# Fitting a minibinder to a charged and greasy face of transcription factor E

The site on transcription factor E from a Candidatus Woesearchaeota archaeon poses a problem of mixed chemistry. Its helices present leucine, isoleucine, valine and methionine among many lysines and arginines, so a binder has to cover nonpolar surface while accommodating positive charge. The starting point is a 67-residue minibinder with two helices.

Target sequence: MTKKTSKRNRKVRRVKTGIQRLSSKLTQSIVSQSIGEEAMPVVEYLKGKRDISEFQIAKKIRAEVGFVRKMLYALQNHNLVTYFRKKDREKGWYISYWTFNQKGVPELALSIKRNRLQMLKERLKNEQKHEGLFYICPQFCSRMEFEKATEVDFRCPECGKPLQHQDNGKTIERIKENIMEMEQEKAVA

Starting binder: GGEGEEEGEEEEEERELREELAYLLYLAKIMTEILMIDMLFNPFNPEIYAELKALAEELEAFIREYQ

In silico complex, binder last:
Amino acid sequence: MTKKTSKRNRKVRRVKTGIQRLSSKLTQSIVSQSIGEEAMPVVEYLKGKRDISEFQIAKKIRAEVGFVRKMLYALQNHNLVTYFRKKDREKGWYISYWTFNQKGVPELALSIKRNRLQMLKERLKNEQKHEGLFYICPQFCSRMEFEKATEVDFRCPECGKPLQHQDNGKTIERIKENIMEMEQEKAVA
Amino acid sequence: GGEGEEEGEEEEEERELREELAYLLYLAKIMTEILMIDMLFNPFNPEIYAELKALAEELEAFIREYQ
Repeated sequence: MTKKTSKRNRKVRRVKTGIQRLSSKLTQSIVSQSIGEEAMPVVEYLKGKRDISEFQIAKKIRAEVGFVRKMLYALQNHNLVTYFRKKDREKGWYISYWTFNQKGVPELALSIKRNRLQMLKERLKNEQKHEGLFYICPQFCSRMEFEKATEVDFRCPECGKPLQHQDNGKTIERIKENIMEMEQEKAVA
Repeated sequence: GGEGEEEGEEEEEERELREELAYLLYLAKIMTEILMIDMLFNPFNPEIYAELKALAEELEAFIREYQ
């Protein structure tokens, strides 16, 4: 019994470590896209911890407190941290204590997705407005609608090859399908 | 006793693992959707395809190991 329990516990710890590593990689990608890579030292230090003062964060990541505050406020605007304030009895002023809010990460990811989906809808309108009027470089360097193609004399500005007419009907259908699929998955955390 | 605590800890640890996996899969689903949209904007960029493939392979490996 003890040997089976030890082997199971080691497997569970290994799997949990792998899950946490991949979740951290996705969190890093999401935060970097929205706030910037410079916020990541704060996020990485706060993970697995609770109620950490901004001064301790600054000391541990070796950054100025002003920079740390800027990152914490940016994270707070995206609901990625929570905080409370507690009066320091010796100093007589309030100190803010911060905790990373992992539940905010999926909401931030959904915000990125909604923005991308809105951009895709705007592209769909443009594709439909210029249906049958697109021109593409045979080397895939550029793609432009008719009016822009006339400005370059129907030659790719990157490689100089003649642009070819593109029927964008399949592009329109593919965009419509993706929008429909993604809007049907409205059940969100 | 001791046996009750140990059994309770194993059930709680397993529940936490399932919750962490569900969280990961949900994030990965959203990220996959974002990458699919990015591929529509940049269909000839091999880096977007490589990211999507890498994410799928990592998830498949974890799912097999978890079972």

All structures and outcomes here come from computation, not experiment. Each design applies its edits to the incumbent, the best binder so far, and is compared with it. Edits always refer to binder positions.

## Design 1: M36Q

Carrying M36Q, the binder forms a predicted interaction that roughly matches the incumbent's. In binder helix 1, methionine only grazes the target's N178 and M182, and glutamine grazes just M182. So peripheral a position probably has little to lose by turning polar. The starting binder remains the incumbent.

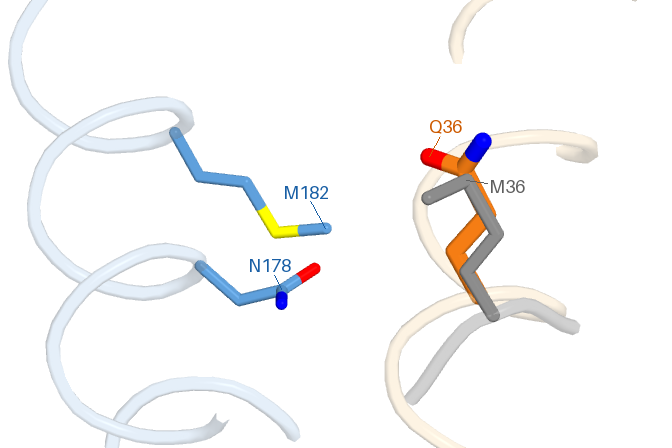
M36Q beside target N178 and M182, with the old side chain gray, the new one orange and target residues blue. Each close-up shows one of several predicted models, with close polar atoms joined by dashes; the text counts only contacts that most of the models share.

## Design 2: E13D and E20Q

Together, E13D and E20Q leave predicted binding about as it is. Both sit in helix 1. The shorter aspartate at 13 leaves target V12 and brushes K16. Glutamine at 20 gives up packing and a salt bridge with target K16 but rests against I19, which may compensate. Neither edit is kept.

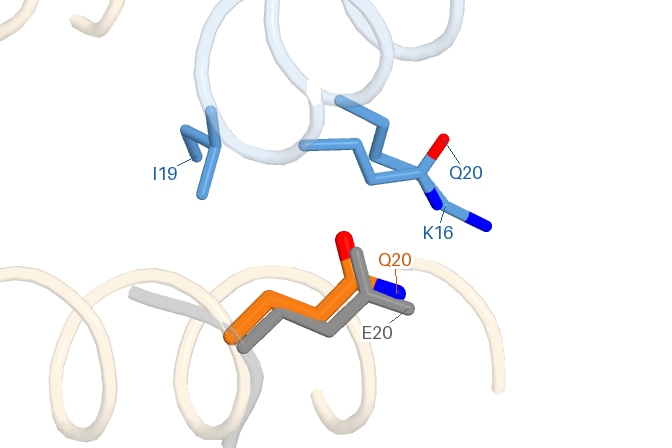
E20Q with target K16, I19 and Q20.

## Design 3: E16Y and E20S

Given E16Y and E20S, modelled binding stays level. Tyrosine at 16, in helix 1, packs against target K16, which the glutamate only skimmed. Serine at 20 loses its hold on that lysine and hardly reaches target I19. The ring may make up for the missing salt bridge, but the incumbent stands.

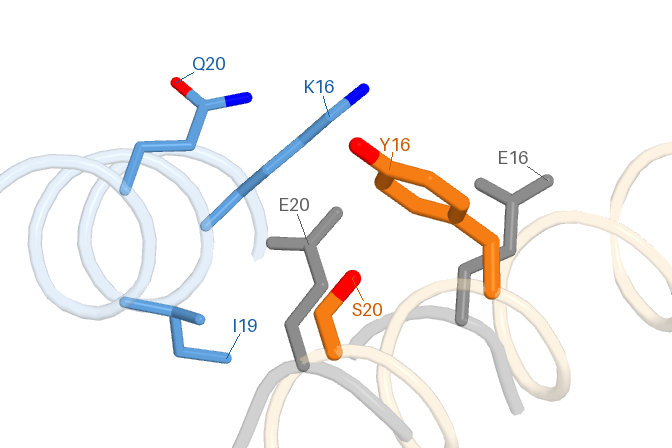
E20S and E16Y near target K16, I19 and Q20.

## Design 4: E58D

Relative to the incumbent, E58D makes the predicted interaction neither stronger nor weaker. Although a carbon shorter, aspartate at this helix 2 position still lies against target L22 and pairs with K25. Either acid appears able to reach, and E58 stays.

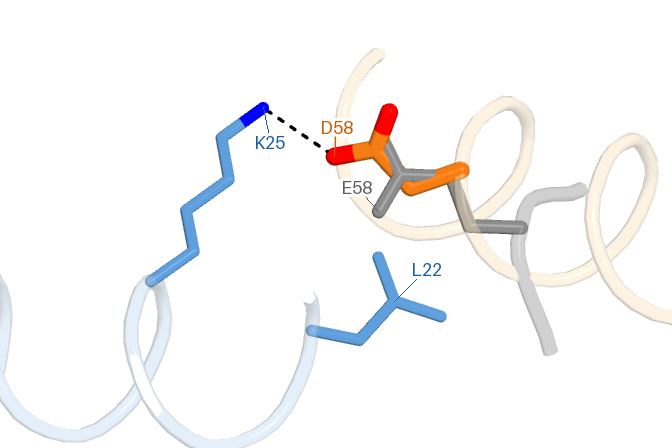
E58D with target L22 and K25.

## Design 5: E13I and I30L

The computed outcome of E13I with I30L is no real change. Isoleucine at 13 has only a glancing contact with target V12, where glutamate packed. Leucine at 30, midway along helix 1, keeps target A109 but loses L110, and binder M31 slips off the target's I30. These losses seem tolerable, though the pair is not retained.

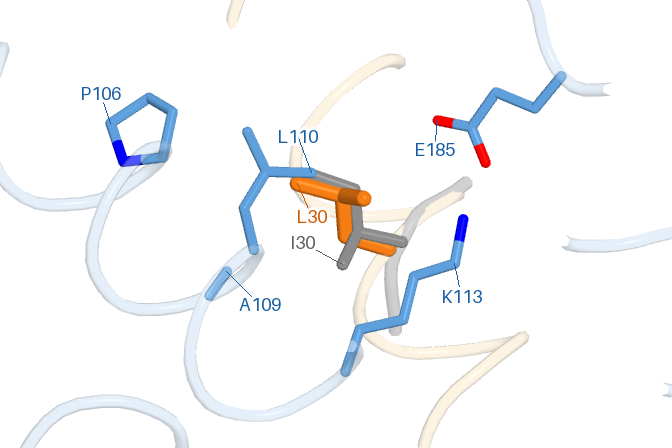
I30L among target P106, A109, L110 and K113.

## Design 6: L27F

With L27F, binding is expected to stay level with the incumbent. The helix 1 leucine sits against target L26, V105 and P106, and phenylalanine adds target T27, I30 and A109. Elsewhere, binder E13 and L17 lose packing on target V12 and I19. The ring fits, but wider contact brings no predicted gain, so L27 stays.

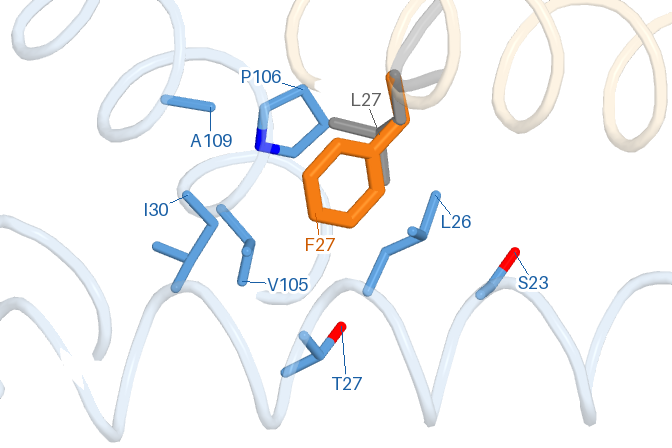
L27F amid target L26, T27, I30, V105, P106 and A109.

## Design 7: K29R and E58N

Carrying K29R and E58N, the binder is predicted to engage the target about as well as the incumbent. In helix 1, K29 has no steady partner, and arginine merely brushes target E185. Neutral asparagine at 58 stays on target L22 without the salt bridge to K25, suggesting that this ion pair is dispensable. Both edits are set aside.

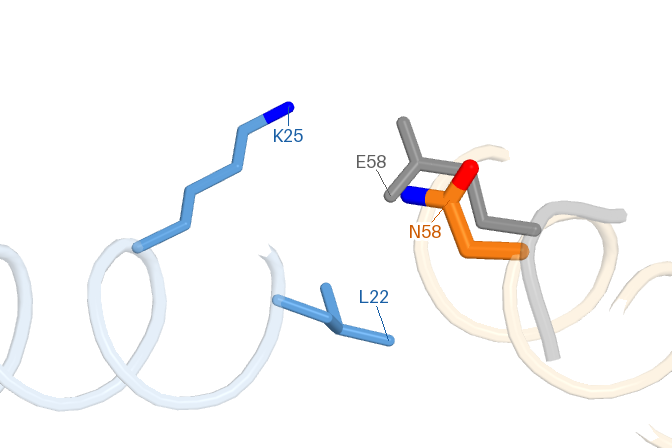
E58N beside target L22 and K25.

## Design 8: F44Y

What F44Y does to predicted binding is leave it essentially unchanged. This residue, in the binder's connecting loop, lies against target F140. Tyrosine preserves that aromatic contact and also reaches target I136. There is apparently room for a hydroxyl but little reward for it, and F44 remains.

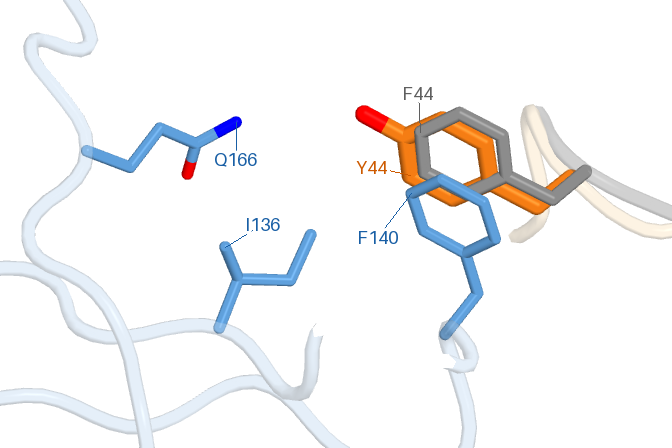
F44Y with target I136, F140 and Q166.

## Design 9: A28P and E58A

Given A28P and E58A, predicted binding drops. Proline at 28 presses on target L26, which alanine only grazed. Alanine at 58 touches target K25 but loses the salt bridge and the packing on L22. Farther away, binder Y23 loses its hydrogen bond to the backbone of target Q102.

Proline cannot donate a backbone hydrogen bond and may distort helix 1. That is a plausible cause, but uncovering target L22 could matter too, and neither edit is tested alone. The incumbent stands.

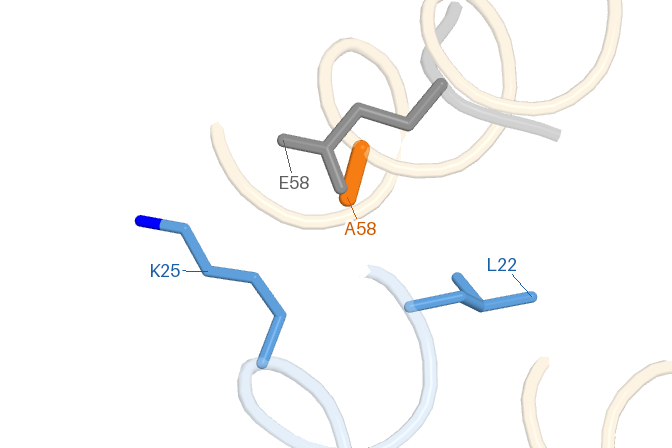
E58A next to target L22 and K25.

## Design 10: F41M and L52Y

Relative to the incumbent, F41M with L52Y makes the predicted interaction stronger. At the end of helix 1, methionine packs against target M119, L120 and R123, just as phenylalanine did. Position 52, in helix 2, has no steady target contact before or after.

The contacts do not explain the gain. A flexible methionine might settle better, or tyrosine might act through the binder's fold, and neither can be credited separately. Both pass into the new incumbent.

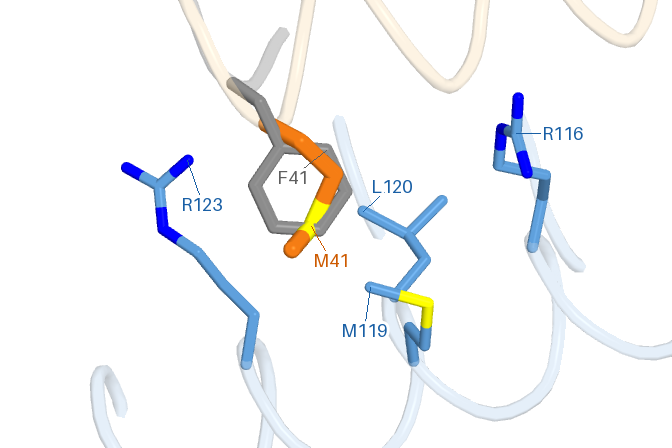
F41M with target R116, M119, L120 and R123.

## Design 11: E14T and E20H

The modelled outcome of E14T and E20H is no appreciable change. Early in helix 1, threonine at 14 replaces a salt bridge to target R8 with a hydrogen bond. Histidine at 20 only skims target K16 and I19, and the glutamates at 16 and 20 no longer supply salt bridges to that lysine. These ion pairs seem to add little, perhaps because water competes for them. Neither edit is kept.

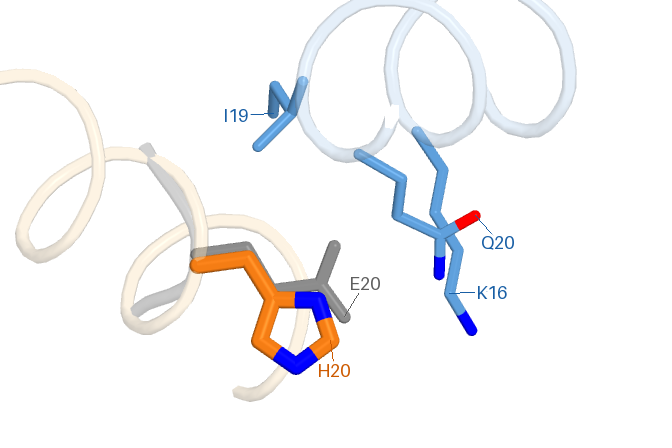
E20H near target K16, I19 and Q20.

## Design 12: E20Y and E33D

Once E20Y and E33D are made, binding is expected to stay level. Tyrosine at 20 trades the salt bridge for packing across target K16 and I19. Aspartate at 33, in helix 1, keeps the salt bridge to target K113 and the contact with M182, while remaining near the like-charged E185. Little changes chemically at 33, and the incumbent holds.

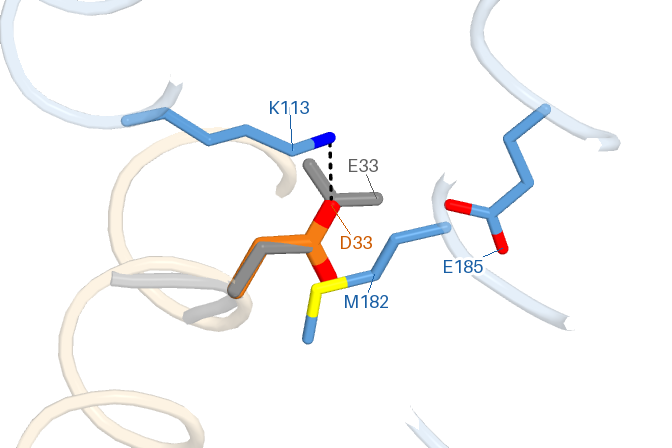
E33D with target K113, M182 and E185.

## Design 13: F62L

Carrying F62L, the binder forms a stronger predicted interaction than the incumbent. In helix 2, phenylalanine lies on target G18 and L22, whereas leucine lies on G18 and I19. Binder L55 now packs on target L26, and binder E65 on R14, although binder E10 loses its salt bridge to target R8.

Glycine has no side chain, so a neighbouring helix can approach closely. The smaller leucine may let helix 2 seat better there. This design becomes the incumbent.

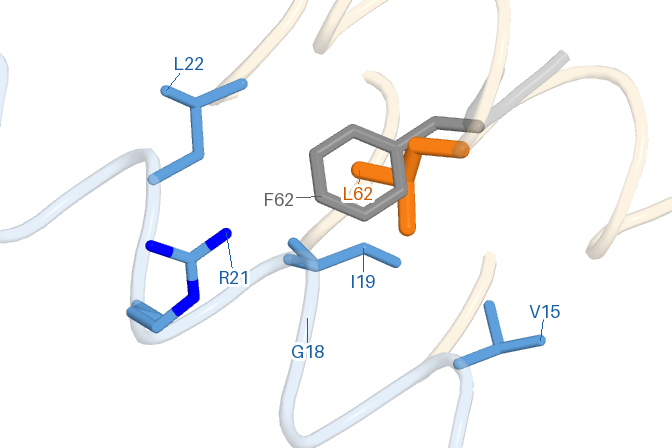
F62L among target V15, G18, I19, R21 and L22.

## Design 14: I37N

I37N leaves predicted binding about where it is. The helix 1 isoleucine contacts target R116, L117, L120 and M182. Polar asparagine lets go of both leucines, while binder L40 picks up target I175. Losing this nonpolar packing might be expected to cost more, and the contacts do not clearly explain the tolerance. I37 stays.

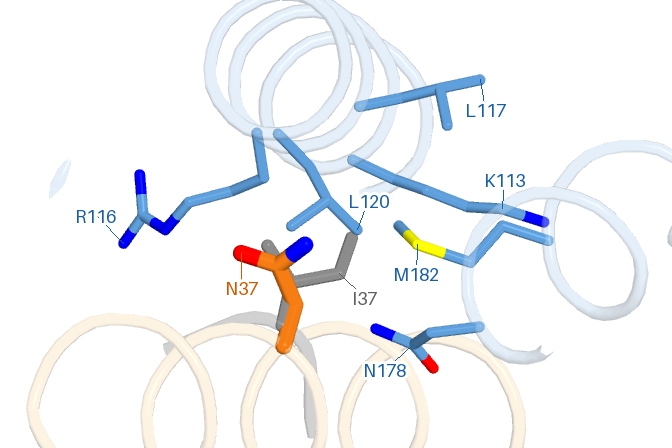
I37N with target R116, L117, L120 and M182.

## Design 15: E14R and E20R

Given E14R and E20R, computed binding stays level. Arginine at 14 loses the salt bridge to target R8, and arginine at 20 places positive charge near target K16. Binder E10 regains its pairing with R8, possibly cushioning the change. Even charge reversal seems tolerated here, but neither edit is adopted.

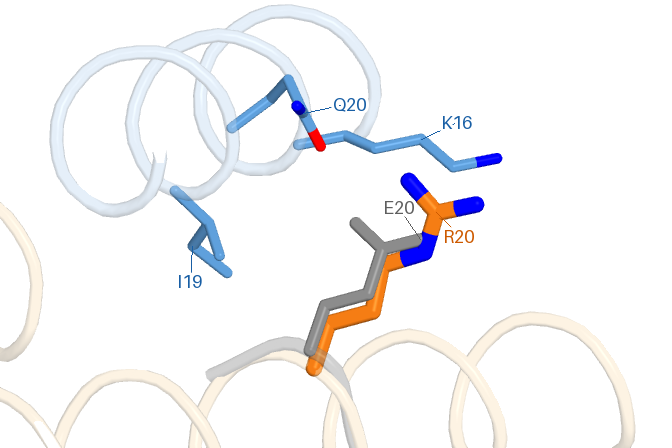
E20R near target K16, I19 and Q20.

## Design 16: Y26F and E58K

Relative to the incumbent, Y26F and E58K make the predicted interaction neither stronger nor weaker. In helix 1, phenylalanine at 26 rests on target P106 as tyrosine did. Lysine at 58 forfeits salt bridges to target R21 and K25 and sits near the latter's positive charge, yet still covers L22. That packing may matter more than charge. The incumbent is unchanged.

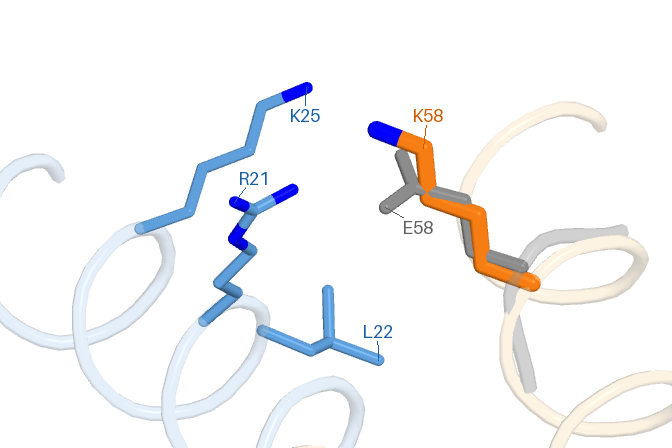
E58K with target R21, L22 and K25.

## Design 17: Y26E

The predicted outcome of Y26E is no meaningful change. Glutamate still packs against target P106, presumably through its methylene groups, although binder L27 loses contact with the target's I30. An aromatic ring appears unnecessary here, and the edit is not carried forward.

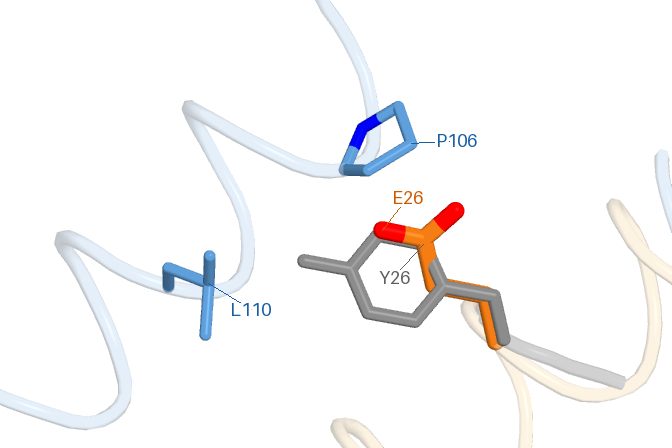
Y26E beside target P106 and L110.

## What this target wants

The best binder is design 13, which carries F41M, L52Y and F62L. Its modelled interface is confident, and it is predicted to bind far better than the start.

Final binder: GGEGEEEGEEEEEERELREELAYLLYLAKIMTEILMIDMLMNPFNPEIYAEYKALAEELEALIREYQ

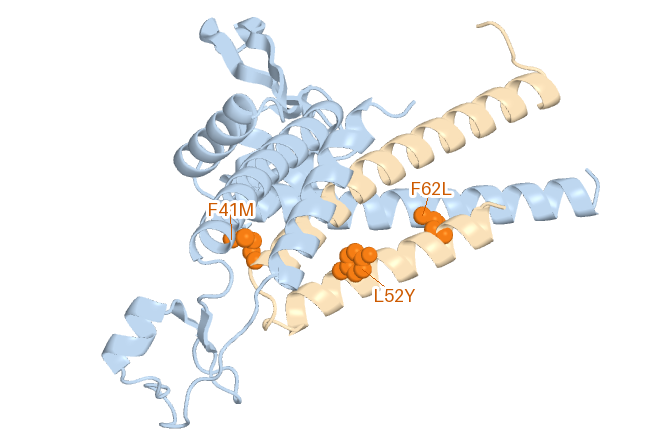
The final complex, with the target pale blue, the binder pale orange and side chains that differ from the start as orange spheres.

The models rest on a long nonpolar stripe. Binder L17, L21, L24, L27 and M31 cover the target from V15 to I30, while binder I30, I34, I37, L40 and M41 continue across P106 to R123. Binder F44 meets target F140, and L55, L59 and L62 add packing from helix 2. Binder Y23 hydrogen-bonds to the backbone of target Q102, and binder E33 and D38 pair with target K113 and R116. Many of these positions are never edited, so their importance is inferred from contacts.

The predictions favor leucine over phenylalanine at binder position 62, opposite target G18, and methionine at 41 together with tyrosine at 52. They accept either tested aromatic at 44, a larger ring at 27 and even asparagine at 37. Binder positions 14, 20 and 58 tolerate varied charge, so salt bridges there offer little predicted leverage. The combination to avoid is proline at 28, inside helix 1, with an alanine at 58 that no longer covers target L22.